Minibinder against Coemansia profilin: replacements round by round

Target: profilin from Coemansia (the sequence may be one domain of it).

Target sequence: MSEDKSWQTYVDNNLVGSTYISEAAIYGIKGGLWAKSEHYDHEDDLFEAIKKGFSDSEFILATGLRVRGEKYMTLNADDQEMKFKCGGKGIICAKTVQAIIITFHTDEVQPGNANNALGVIADYLRSVGF

Starting binder, 90 residues: SRARRRRELEDAARRLLRRAEENPDEFIAALRRAGVDERAAEFIARKLREGKLKYQQLYPLIMLAAPDEAKSDENFLRFVEEFERRMRAQ

Here is the predicted structure of the unmutated complex.
């Protein structure tokens, strides 16, 4: 990461600013919130479930997520990326070398566009050691 | 208006990607002239040459690579227009 670029700028400009992502947060891979979008208000339980999912895909594929009282089904999961859906809306997560990024998208966008926007940011962070 | 902004940015990104694929060295040179971080420019160059860039990725990548004071929808659109102008002059 450039020394002049803040994690908040990644969230605001690169994730939510892409217009495909409605909420986003970046956490250190061991925990700790680095930045979040304005209305991202989720309990530590969400981060912990996602962190566990990255190390145990069988668990998260079987369990899914419950967020704001709604059940999200796991579409796919591996050690670097997970996708969930609840009707037309969804959650896409990426794990990099040092971070876990959690994004939400509404039913107003195609999920593939949200995936492409997050994926390229995650790939870049991996390429520079983050 | 969010949908209108998204459409406008997408249309610009599609045009930019087409021109960048036709003129990859000129595109990377344009990014460098605009002050894009060198590690980000090299990343974008690799993706472009491998044929792995999608138009949905251009706006987030360019915003990632731009200095903080240059990050805006208007600056993205201006960059696209200037690059198109340069490519037409060739």
């Amino acid at each position: 990461m450039s020394e002049d670029k803040s994690w908040q700028t990644y969230v605001d400009n690169n994730l939510v600013g892409s217009t495909y992502i409605s909420e986003a947060a970046i956490y250190g891979i061991k925990g700790g919130l680095w930045a979040k979008s304005e209305h991202y208000d989720h309990e530590d339980d969400l981060f912990e479930a996602i962190k566990k999912g990255f190390s145990d895909s069988e668990f998260i594929l079987a369990t899914g997520l419950r967020v704001r009282g709604e059940k999200y089904m796991t579409l796919n999961a591996d050690d670097q990326e997970m996708k969930f859906k609840c009707g037309g809306k969804g959650i896409i997560c990426a794990k990099t070398v040092q971070a876990i990024i959690i994004t939400f998208h509404t039913d107003e966008v195609q999920p593939g566009n949200a995936n492409n926007a997050l994926g390229v940011i995650a790939d870049y962070l991996r390429s520079v050691g983050f | 208006s969010r949908a209108r902004r998204r459409r406008e940015l997408e249309d610009a990104a599609r045009r930019l990607l087409r021109r960048a694929e036709e003129n990859p060295d000129e595109f990377i040179a344009a990014l460098r002239r605009a002050g894009v971080d060198e590690r980000a420019a090299e990343f974008i160059a690799r993706k472009l040459r491998e044929g792995k860039l999608k138009y949905q990725q251009l706006y987030p990548l360019i915003m990632l690579a731009a200095p903080d004071e240059a990050k805006s929808d208007e600056n993205f659109l201006r960059f696209v227009e200037e690059f198109e102008r340069r490519m037409r002059a060739q």

All structures and binding outcomes described here were computed, and none has been measured.

Round 1. The replacement was Asp73→Pro, near the start of the binder's helix 5. Asp73 had no lasting contact with the target. Predicted affinity rose strongly, and Pro73 was carried forward. The new side chain did not touch the target either. Elsewhere, binder Arg2 came to rest against the target's Thr19 and binder Arg6 against its Val109, while a backbone hydrogen bond from binder Pro60 to target Asn14 was lost. Any benefit was therefore probably indirect, perhaps because proline's rigid ring suits the first turn of a helix.

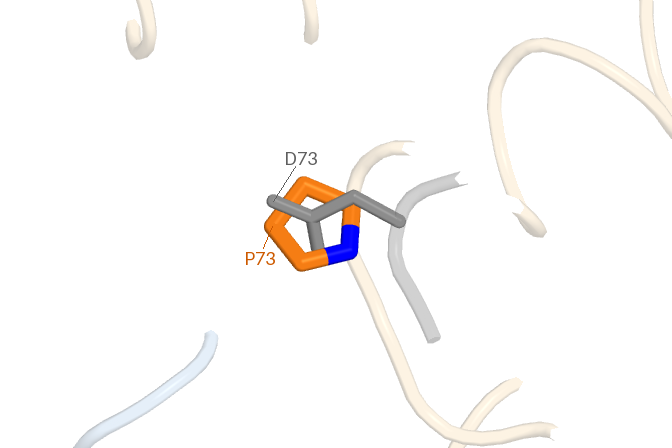
Close-up of Asp73→Pro, with the old side chain in gray and the new one in orange; no target residue, which would be blue, is close enough to be drawn. Each close-up shows one of several predicted models, with close polar atoms joined by dashes; the description keeps to bonds found in a majority of the models.

Round 2. On the best design so far, now with Pro73, the replacement was Leu61→Phe in helix 4. Leu61 sat against the target's Val120. The change was predicted to weaken binding severely, so Leu61 stayed. Phe61 still met Val120 and also reached target Tyr124, so the modelled contacts do not explain the drop. Phenylalanine is larger than leucine, and crowding is one possibility.

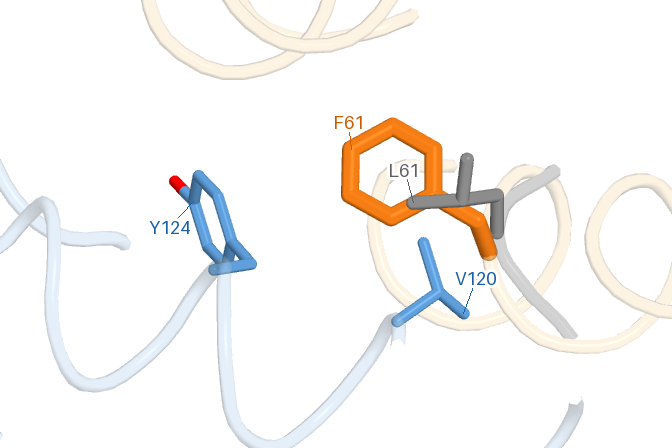
Close-up of Leu61→Phe, with the target's Val120 and Tyr124.

Round 3. Tyr55→Leu was tried at the start of helix 4, where Tyr55 lightly touched the target's Tyr20 and Asn113. The predicted effect was positive, a plain gain, and Leu55 was carried forward. Leu55 kept only a slight contact with Tyr20. Meanwhile binder Gln56 gained a hydrogen bond to target Asn116, and the side chain of binder Arg2 gained one to the backbone of target Thr19. These neighboring polar contacts may account for the gain better than Leu55 itself does.

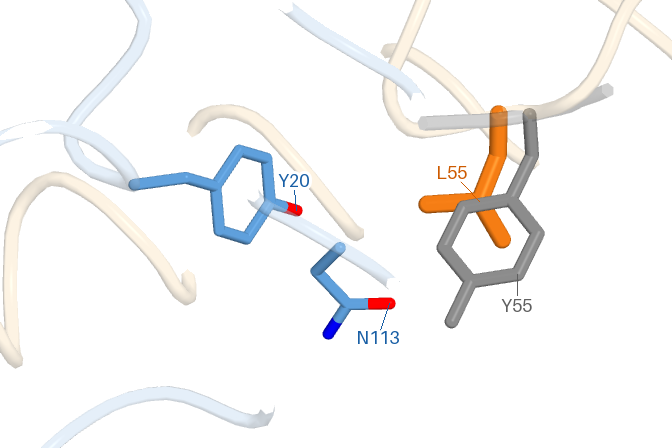
Close-up of Tyr55→Leu, with the target's Tyr20 and Asn113.

Round 4. Next came Gln57→Gly in helix 4, with Leu55 in place. The side chain of Gln57 hydrogen-bonded to the backbone of target Asn116 and lay against Asn116 and Val120. The modelled interaction became far weaker, and Gln57 was kept. Gly57 only grazed Val120. Binder Arg2 also lost its hydrogen bond to the Thr19 backbone, and binder Arg39 its contact with target Val128. Glycine has no side chain to replace the lost amide, which probably contributed.

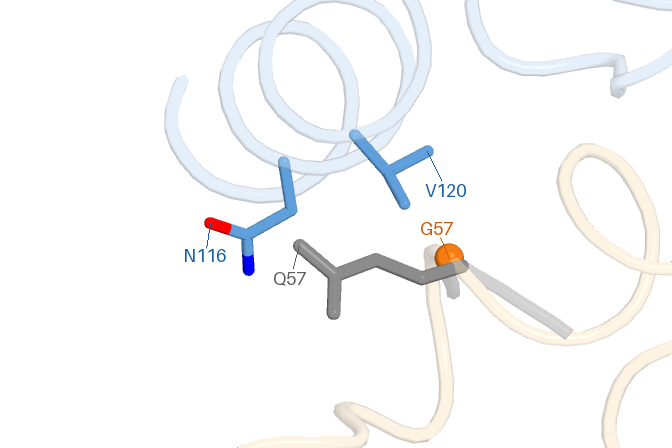
Close-up of Gln57→Gly, with the target's Asn116 and Val120.

Round 5. Glu10→Trp placed a large aromatic ring in helix 1. Glu10 had been hydrogen-bonded to the target's Tyr20 and lay against it. Predicted affinity fell steeply against the best design so far, and Glu10 stayed. The model could not settle where the variant sits, so no new contacts can be described. Tryptophan is much bulkier than glutamate and carries no negative charge, so it was probably a poor stand-in beside Tyr20.

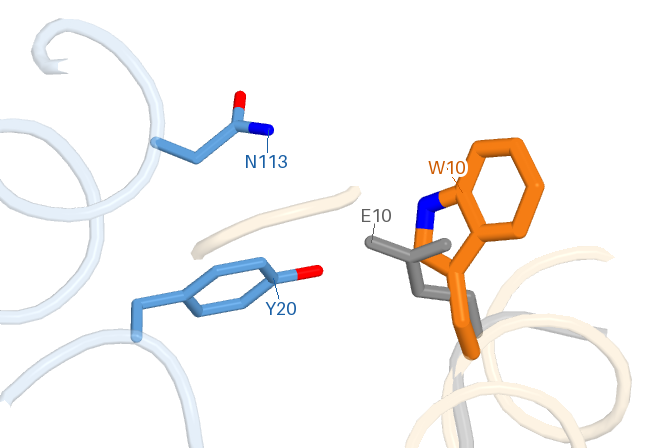
Close-up of Glu10→Trp, the variant laid onto the earlier design's pose, with the target's Tyr20 and Asn113.

Round 6. Three replacements were made together: Arg5→Trp in helix 1, Ala40→Trp in helix 3 and Met63→Phe in helix 4. Arg5 was only lightly in touch with target Thr19, Ala40 rested on target Tyr124, and Met63 skimmed target Asn14. Together they were predicted to weaken binding greatly, and none was kept. The variant's placement was too uncertain to yield contacts. Added bulk is a plausible problem, most of all at the small Ala40, but the three effects cannot be separated.

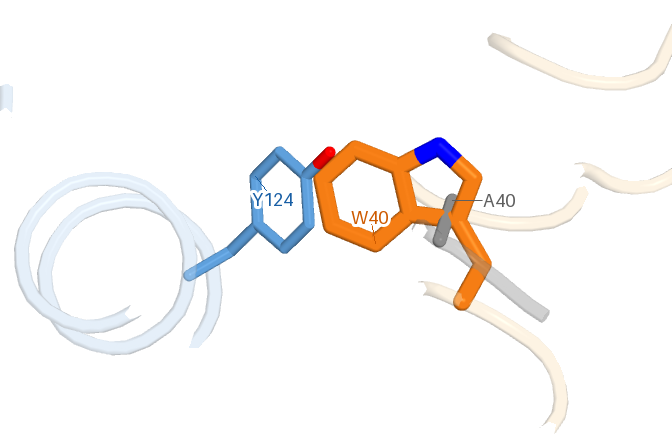
Close-up of Ala40→Trp, the variant laid onto the earlier design's pose, with the target's Tyr124.

Round 7. Arg2→Tyr changed the beginning of helix 1. The side chain of Arg2 formed hydrogen bonds to the backbone of the target's Val16, Thr19 and Ile21, and also lay along Thr19. The predicted effect was strongly negative, and Arg2 was retained. Tyr2 made no lasting contact with the target, although binder Arg6 gained a hydrogen bond to Thr19. The likely cost was the loss of arginine's several polar contacts with this loop.

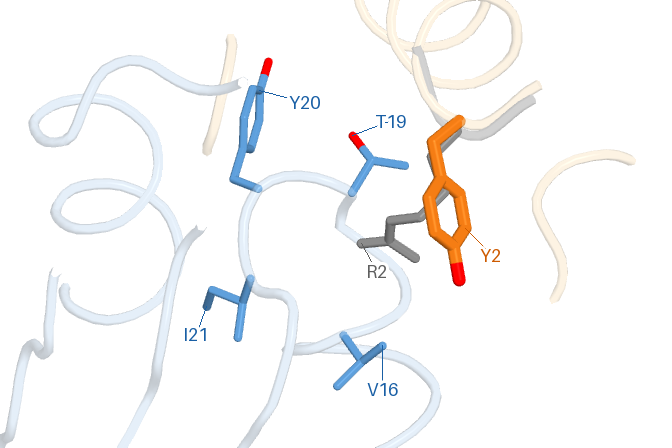
Close-up of Arg2→Tyr, with the target's Val16, Thr19, Tyr20 and Ile21.

Round 8. Position 10 was changed again, this time by Glu10→Pro. As before, Glu10 was hydrogen-bonded to target Tyr20 and lay against it. The modelled interaction weakened drastically, and the best design so far was unchanged. No trustworthy position emerged for Pro10. Proline cannot supply glutamate's charged, hydrogen-bonding side chain, and it also tends to disturb the middle of a helix.

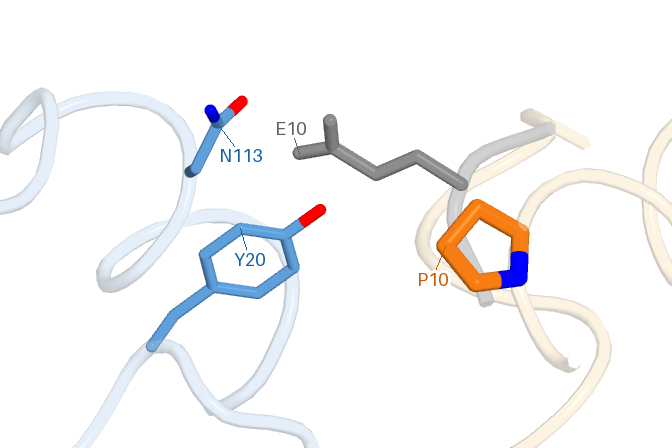
Close-up of Glu10→Pro, with the target's Tyr20 and Asn113.

Round 9. The replacement was Gln56→Arg in helix 4. Gln56 lay between the target's Tyr20 and Asn113 and hydrogen-bonded to Asn113 and Asn116. Predicted affinity dropped heavily, so Gln56 remained. The new side chain could not be placed reliably. Arginine is longer than glutamine and positively charged, and it may not fit where a neutral amide had met two asparagines.

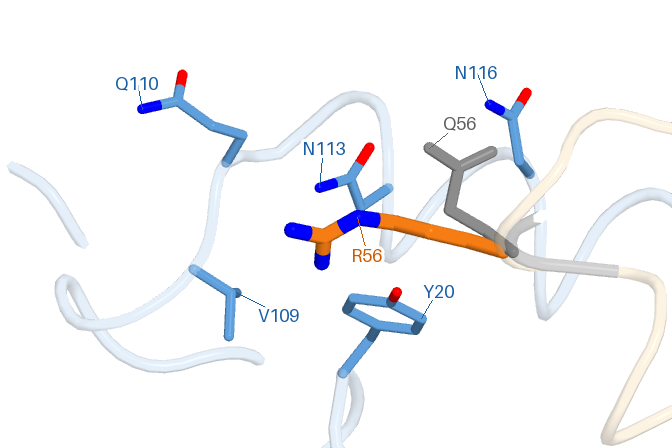
Close-up of Gln56→Arg, the variant laid onto the earlier design's pose, with the target's Tyr20, Val109, Gln110, Asn113 and Asn116.

Round 10. Gln57→Tyr tested an aromatic side chain at a position already tried as glycine. In the best design so far, Gln57 still hydrogen-bonded to the backbone of target Asn116 and rested on Asn116 and Val120. Binding was predicted to weaken severely, and the replacement was dropped. The model gave no dependable contacts for Tyr57. Like glycine, tyrosine lacks the amide, and here it adds bulk as well.

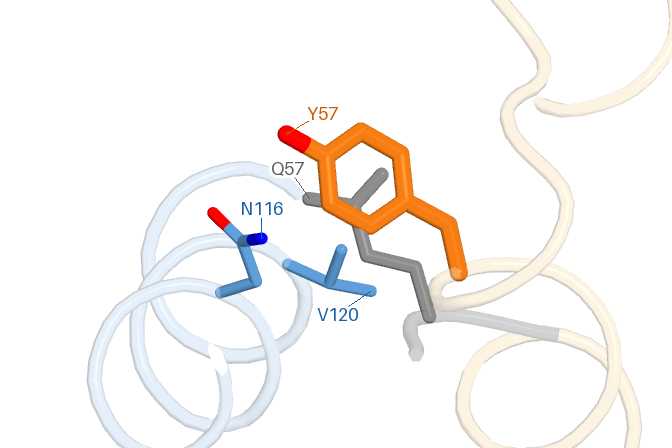
Close-up of Gln57→Tyr, with the target's Asn116 and Val120.

Round 11. Arg6→Lys and Leu9→Ile in helix 1 were combined with Lys71→Glu in a loop. The side chain of Arg6 hydrogen-bonded to the backbone of target Thr19 and touched Thr19, Tyr20 and Val109; Leu9 brushed Gly17 and Thr19; Lys71 lay on Thr9 and Asn13. The combined effect was predicted to be strongly negative, and all three were set aside. Glu71 did form a salt bridge with target Lys5 and a hydrogen bond to Asn13. However, Lys6 lost the bond to the Thr19 backbone, and binder Arg2 lost its contacts with Val16 and Thr19. Those losses may have outweighed the new salt bridge, though no single replacement can be blamed.

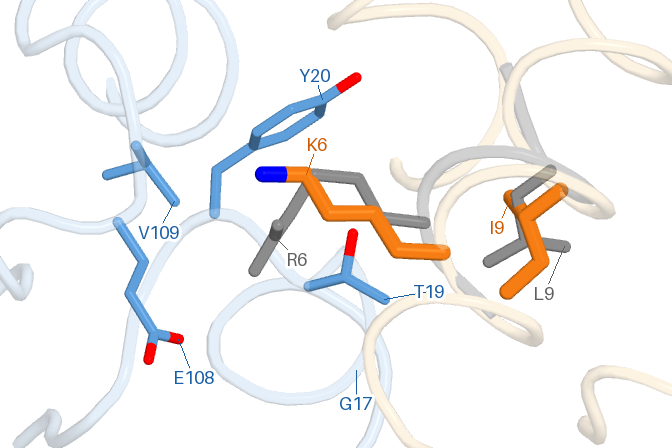
Close-up of Arg6→Lys and Leu9→Ile, with the target's Gly17, Thr19, Tyr20, Glu108 and Val109.

Round 12. Arg2→Gln, Leu9→Ile and Gln56→Asn were made together. Arg2 held the backbone of target Val16, Thr19 and Ile21, Leu9 touched Gly17 and Thr19 lightly, and Gln56 bonded to Asn113 and Asn116 beside Tyr20. Predicted affinity fell by a large margin, and the set was rejected. None of the new side chains had a reliable position. Asparagine keeps the amide of glutamine on a shorter side chain, so reach may matter at position 56, but the grouping leaves this open.

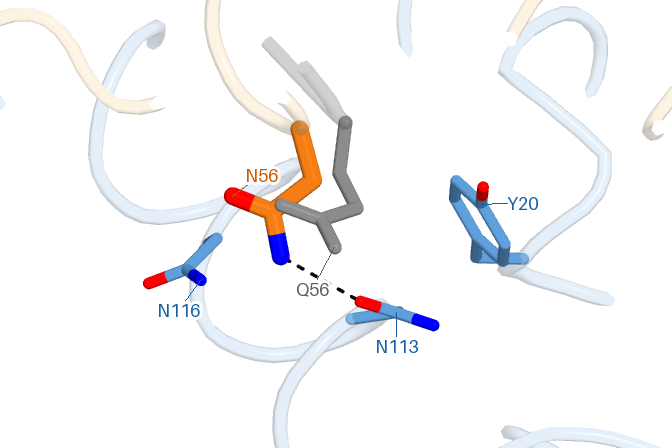
Close-up of Gln56→Asn, with the target's Tyr20, Asn113 and Asn116.

Round 13. Three arginines were replaced at once: Arg2→Lys, Arg6→His and Arg39→Gln. The first two held the target's loop around Thr19 as described above, and Arg39, in helix 3, rested on target Val128. The modelled interaction became much weaker, and the arginines were kept. The resulting pose was too unsure to show new contacts. None of the substitutes has arginine's broad, charged hydrogen-bonding group, a plausible shared weakness, but the individual contributions are unknown.

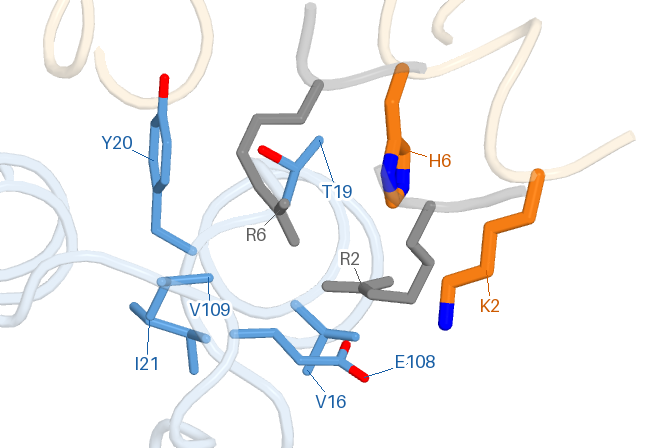
Close-up of Arg6→His and Arg2→Lys, with the target's Val16, Thr19, Tyr20, Ile21, Glu108 and Val109.

Round 14. Arg6→Glu was joined by Lys54→Arg, in the loop before helix 4, and Pro60→Gly within that helix. Arg6 gripped Thr19, Tyr20 and Val109 of the target, Lys54 lay on Asn116, and Pro60 touched Asn14, Ser18 and Ala117. Together they were predicted to weaken binding badly, and the best design so far stood. No contacts could be read with confidence. Reversing the charge at position 6 and removing the proline ring could each have hurt, but the round does not separate them.

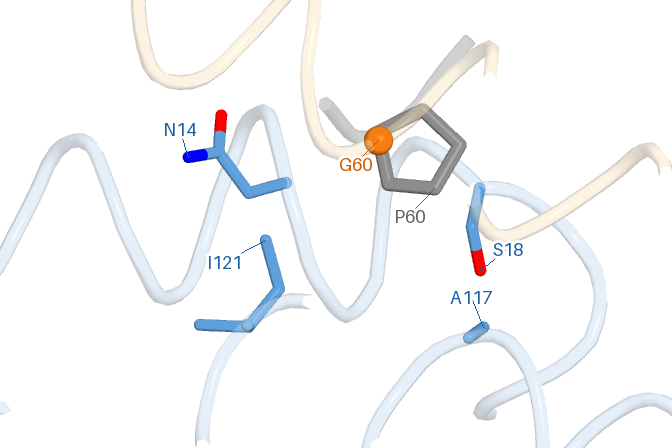
Close-up of Pro60→Gly, the variant laid onto the earlier design's pose, with the target's Asn14, Ser18, Ala117 and Ile121.

Round 15. Glu10→Val put a small, greasy side chain where Glu10 hydrogen-bonded to target Tyr20. The predicted effect was again strongly negative, and Glu10 stayed. Val10 scarcely met Tyr20. Binder Arg2 lost contacts with Val16 and Thr19, and Gln56 lost its hydrogen bond to Asn116, while Arg6 gained one to Thr19. Valine cannot form the side-chain hydrogen bond that glutamate made, which is the simplest likely reason.

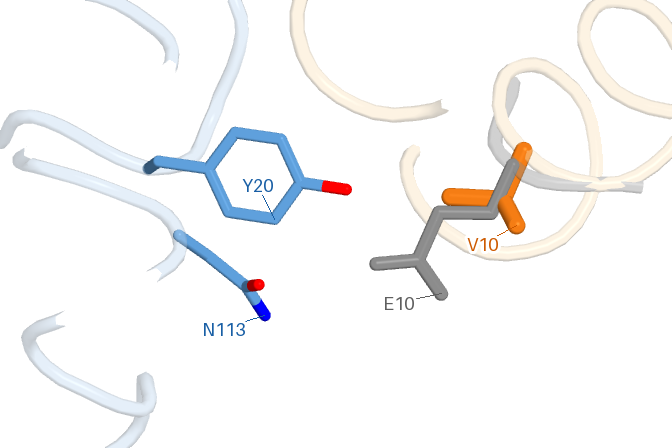
Close-up of Glu10→Val, with the target's Tyr20 and Asn113.

Round 16. Leu55→Tyr, Gln57→Gly and Asp68→Glu were introduced together. Leu55 lightly touched target Tyr20, Gln57 bonded to the Asn116 backbone and rested on Asn116 and Val120, and Asp68, in a loop, skimmed Thr9. The set was predicted to strengthen binding greatly, and all three were carried forward. Tyr55 lightly met Tyr20 and Asn113, Gly57 grazed Ala117 and Val120, and Glu68 came near Ser6 and Thr9. Binder Gln56 settled on Asn116, Lys54 on Val120 and Leu9 on Ser18, although Arg2 lost its contacts with Val16 and Thr19. Gly57 had done badly beside Leu55, so its neighbors probably matter; this round alone does not divide the credit.

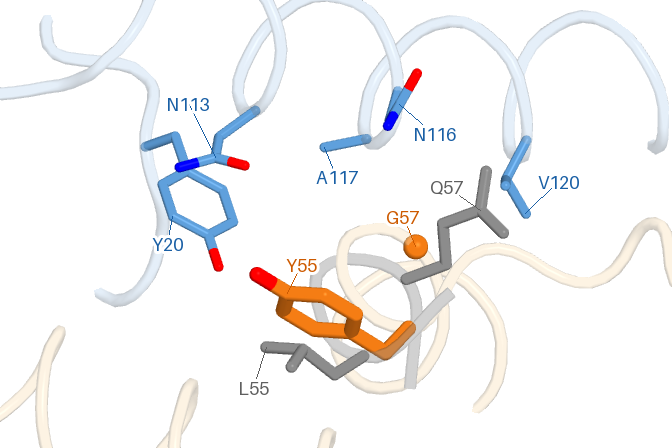
Close-up of Gln57→Gly and Leu55→Tyr, with the target's Tyr20, Asn113, Asn116, Ala117 and Val120.

Round 17. Glu68→Asp restored the shorter acid in the loop, where Glu68 had lightly touched target Ser6 and Thr9. Predicted affinity was essentially unchanged, and Glu68 was kept. Asp68 retained only the slight contact with Ser6, while binder Arg6 gained a salt bridge with target Glu108. Both side chains carry the same negative charge and sit at the edge of the interface, which may be why the swap mattered so little.

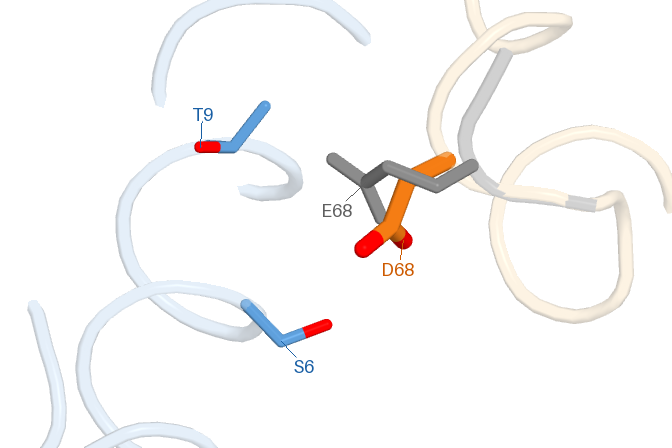
Close-up of Glu68→Asp, with the target's Ser6 and Thr9.

The best design overall was the one from round 16. It differs from the start by Pro73, Gly57 and Glu68, with position 55 back to Tyr, and its predicted affinity is far higher.

Final binder: SRARRRRELEDAARRLLRRAEENPDEFIAALRRAGVDERAAEFIARKLREGKLKYQGLYPLIMLAAPEEAKSPENFLRFVEEFERRMRAQ

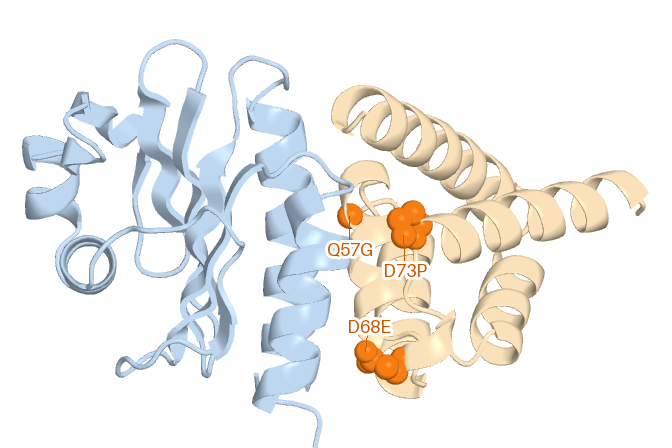
The whole final complex, with the target in pale blue, the binder in pale orange and the side chains that differ from the start as orange spheres.

What this target wants from a binder

The predictions favor Glu10 facing the target's Tyr20: Trp, Pro and Val each failed there on their own. They also favor Gln56 among Tyr20, Asn113 and Asn116. Arg failed there alone, while Asn failed only as part of a group.

Leu61 is best left as leucine beside Val120, Ile121 and Tyr124, since the larger Phe did badly. In the final model, Phe43 and Leu64 also cover Tyr124, but neither was tested.

Positions 55 and 57 should be chosen together. Leu55 helped beside Gln57, and Gly57 hurt beside Leu55, yet Tyr55 with Gly57 belonged to the strongest design. Because position 68 accepted either acid in that design, the gain most likely came from this pair.

Arginine looks sensible at position 6, against Thr19, Tyr20 and Val109, though its replacements were tested only in groups. Arg2 is less clear: Tyr failed there alone, but the final design does without Arg2's earlier contacts. Pro73 shows that a position away from the target can still matter.

The predictions advise against bulky aromatics at positions 10, 57 and 61, and against giving up the polar contacts at 10 and 56. Large side chains at Ala40 and changes to Pro60 also look risky, but those were never tested alone.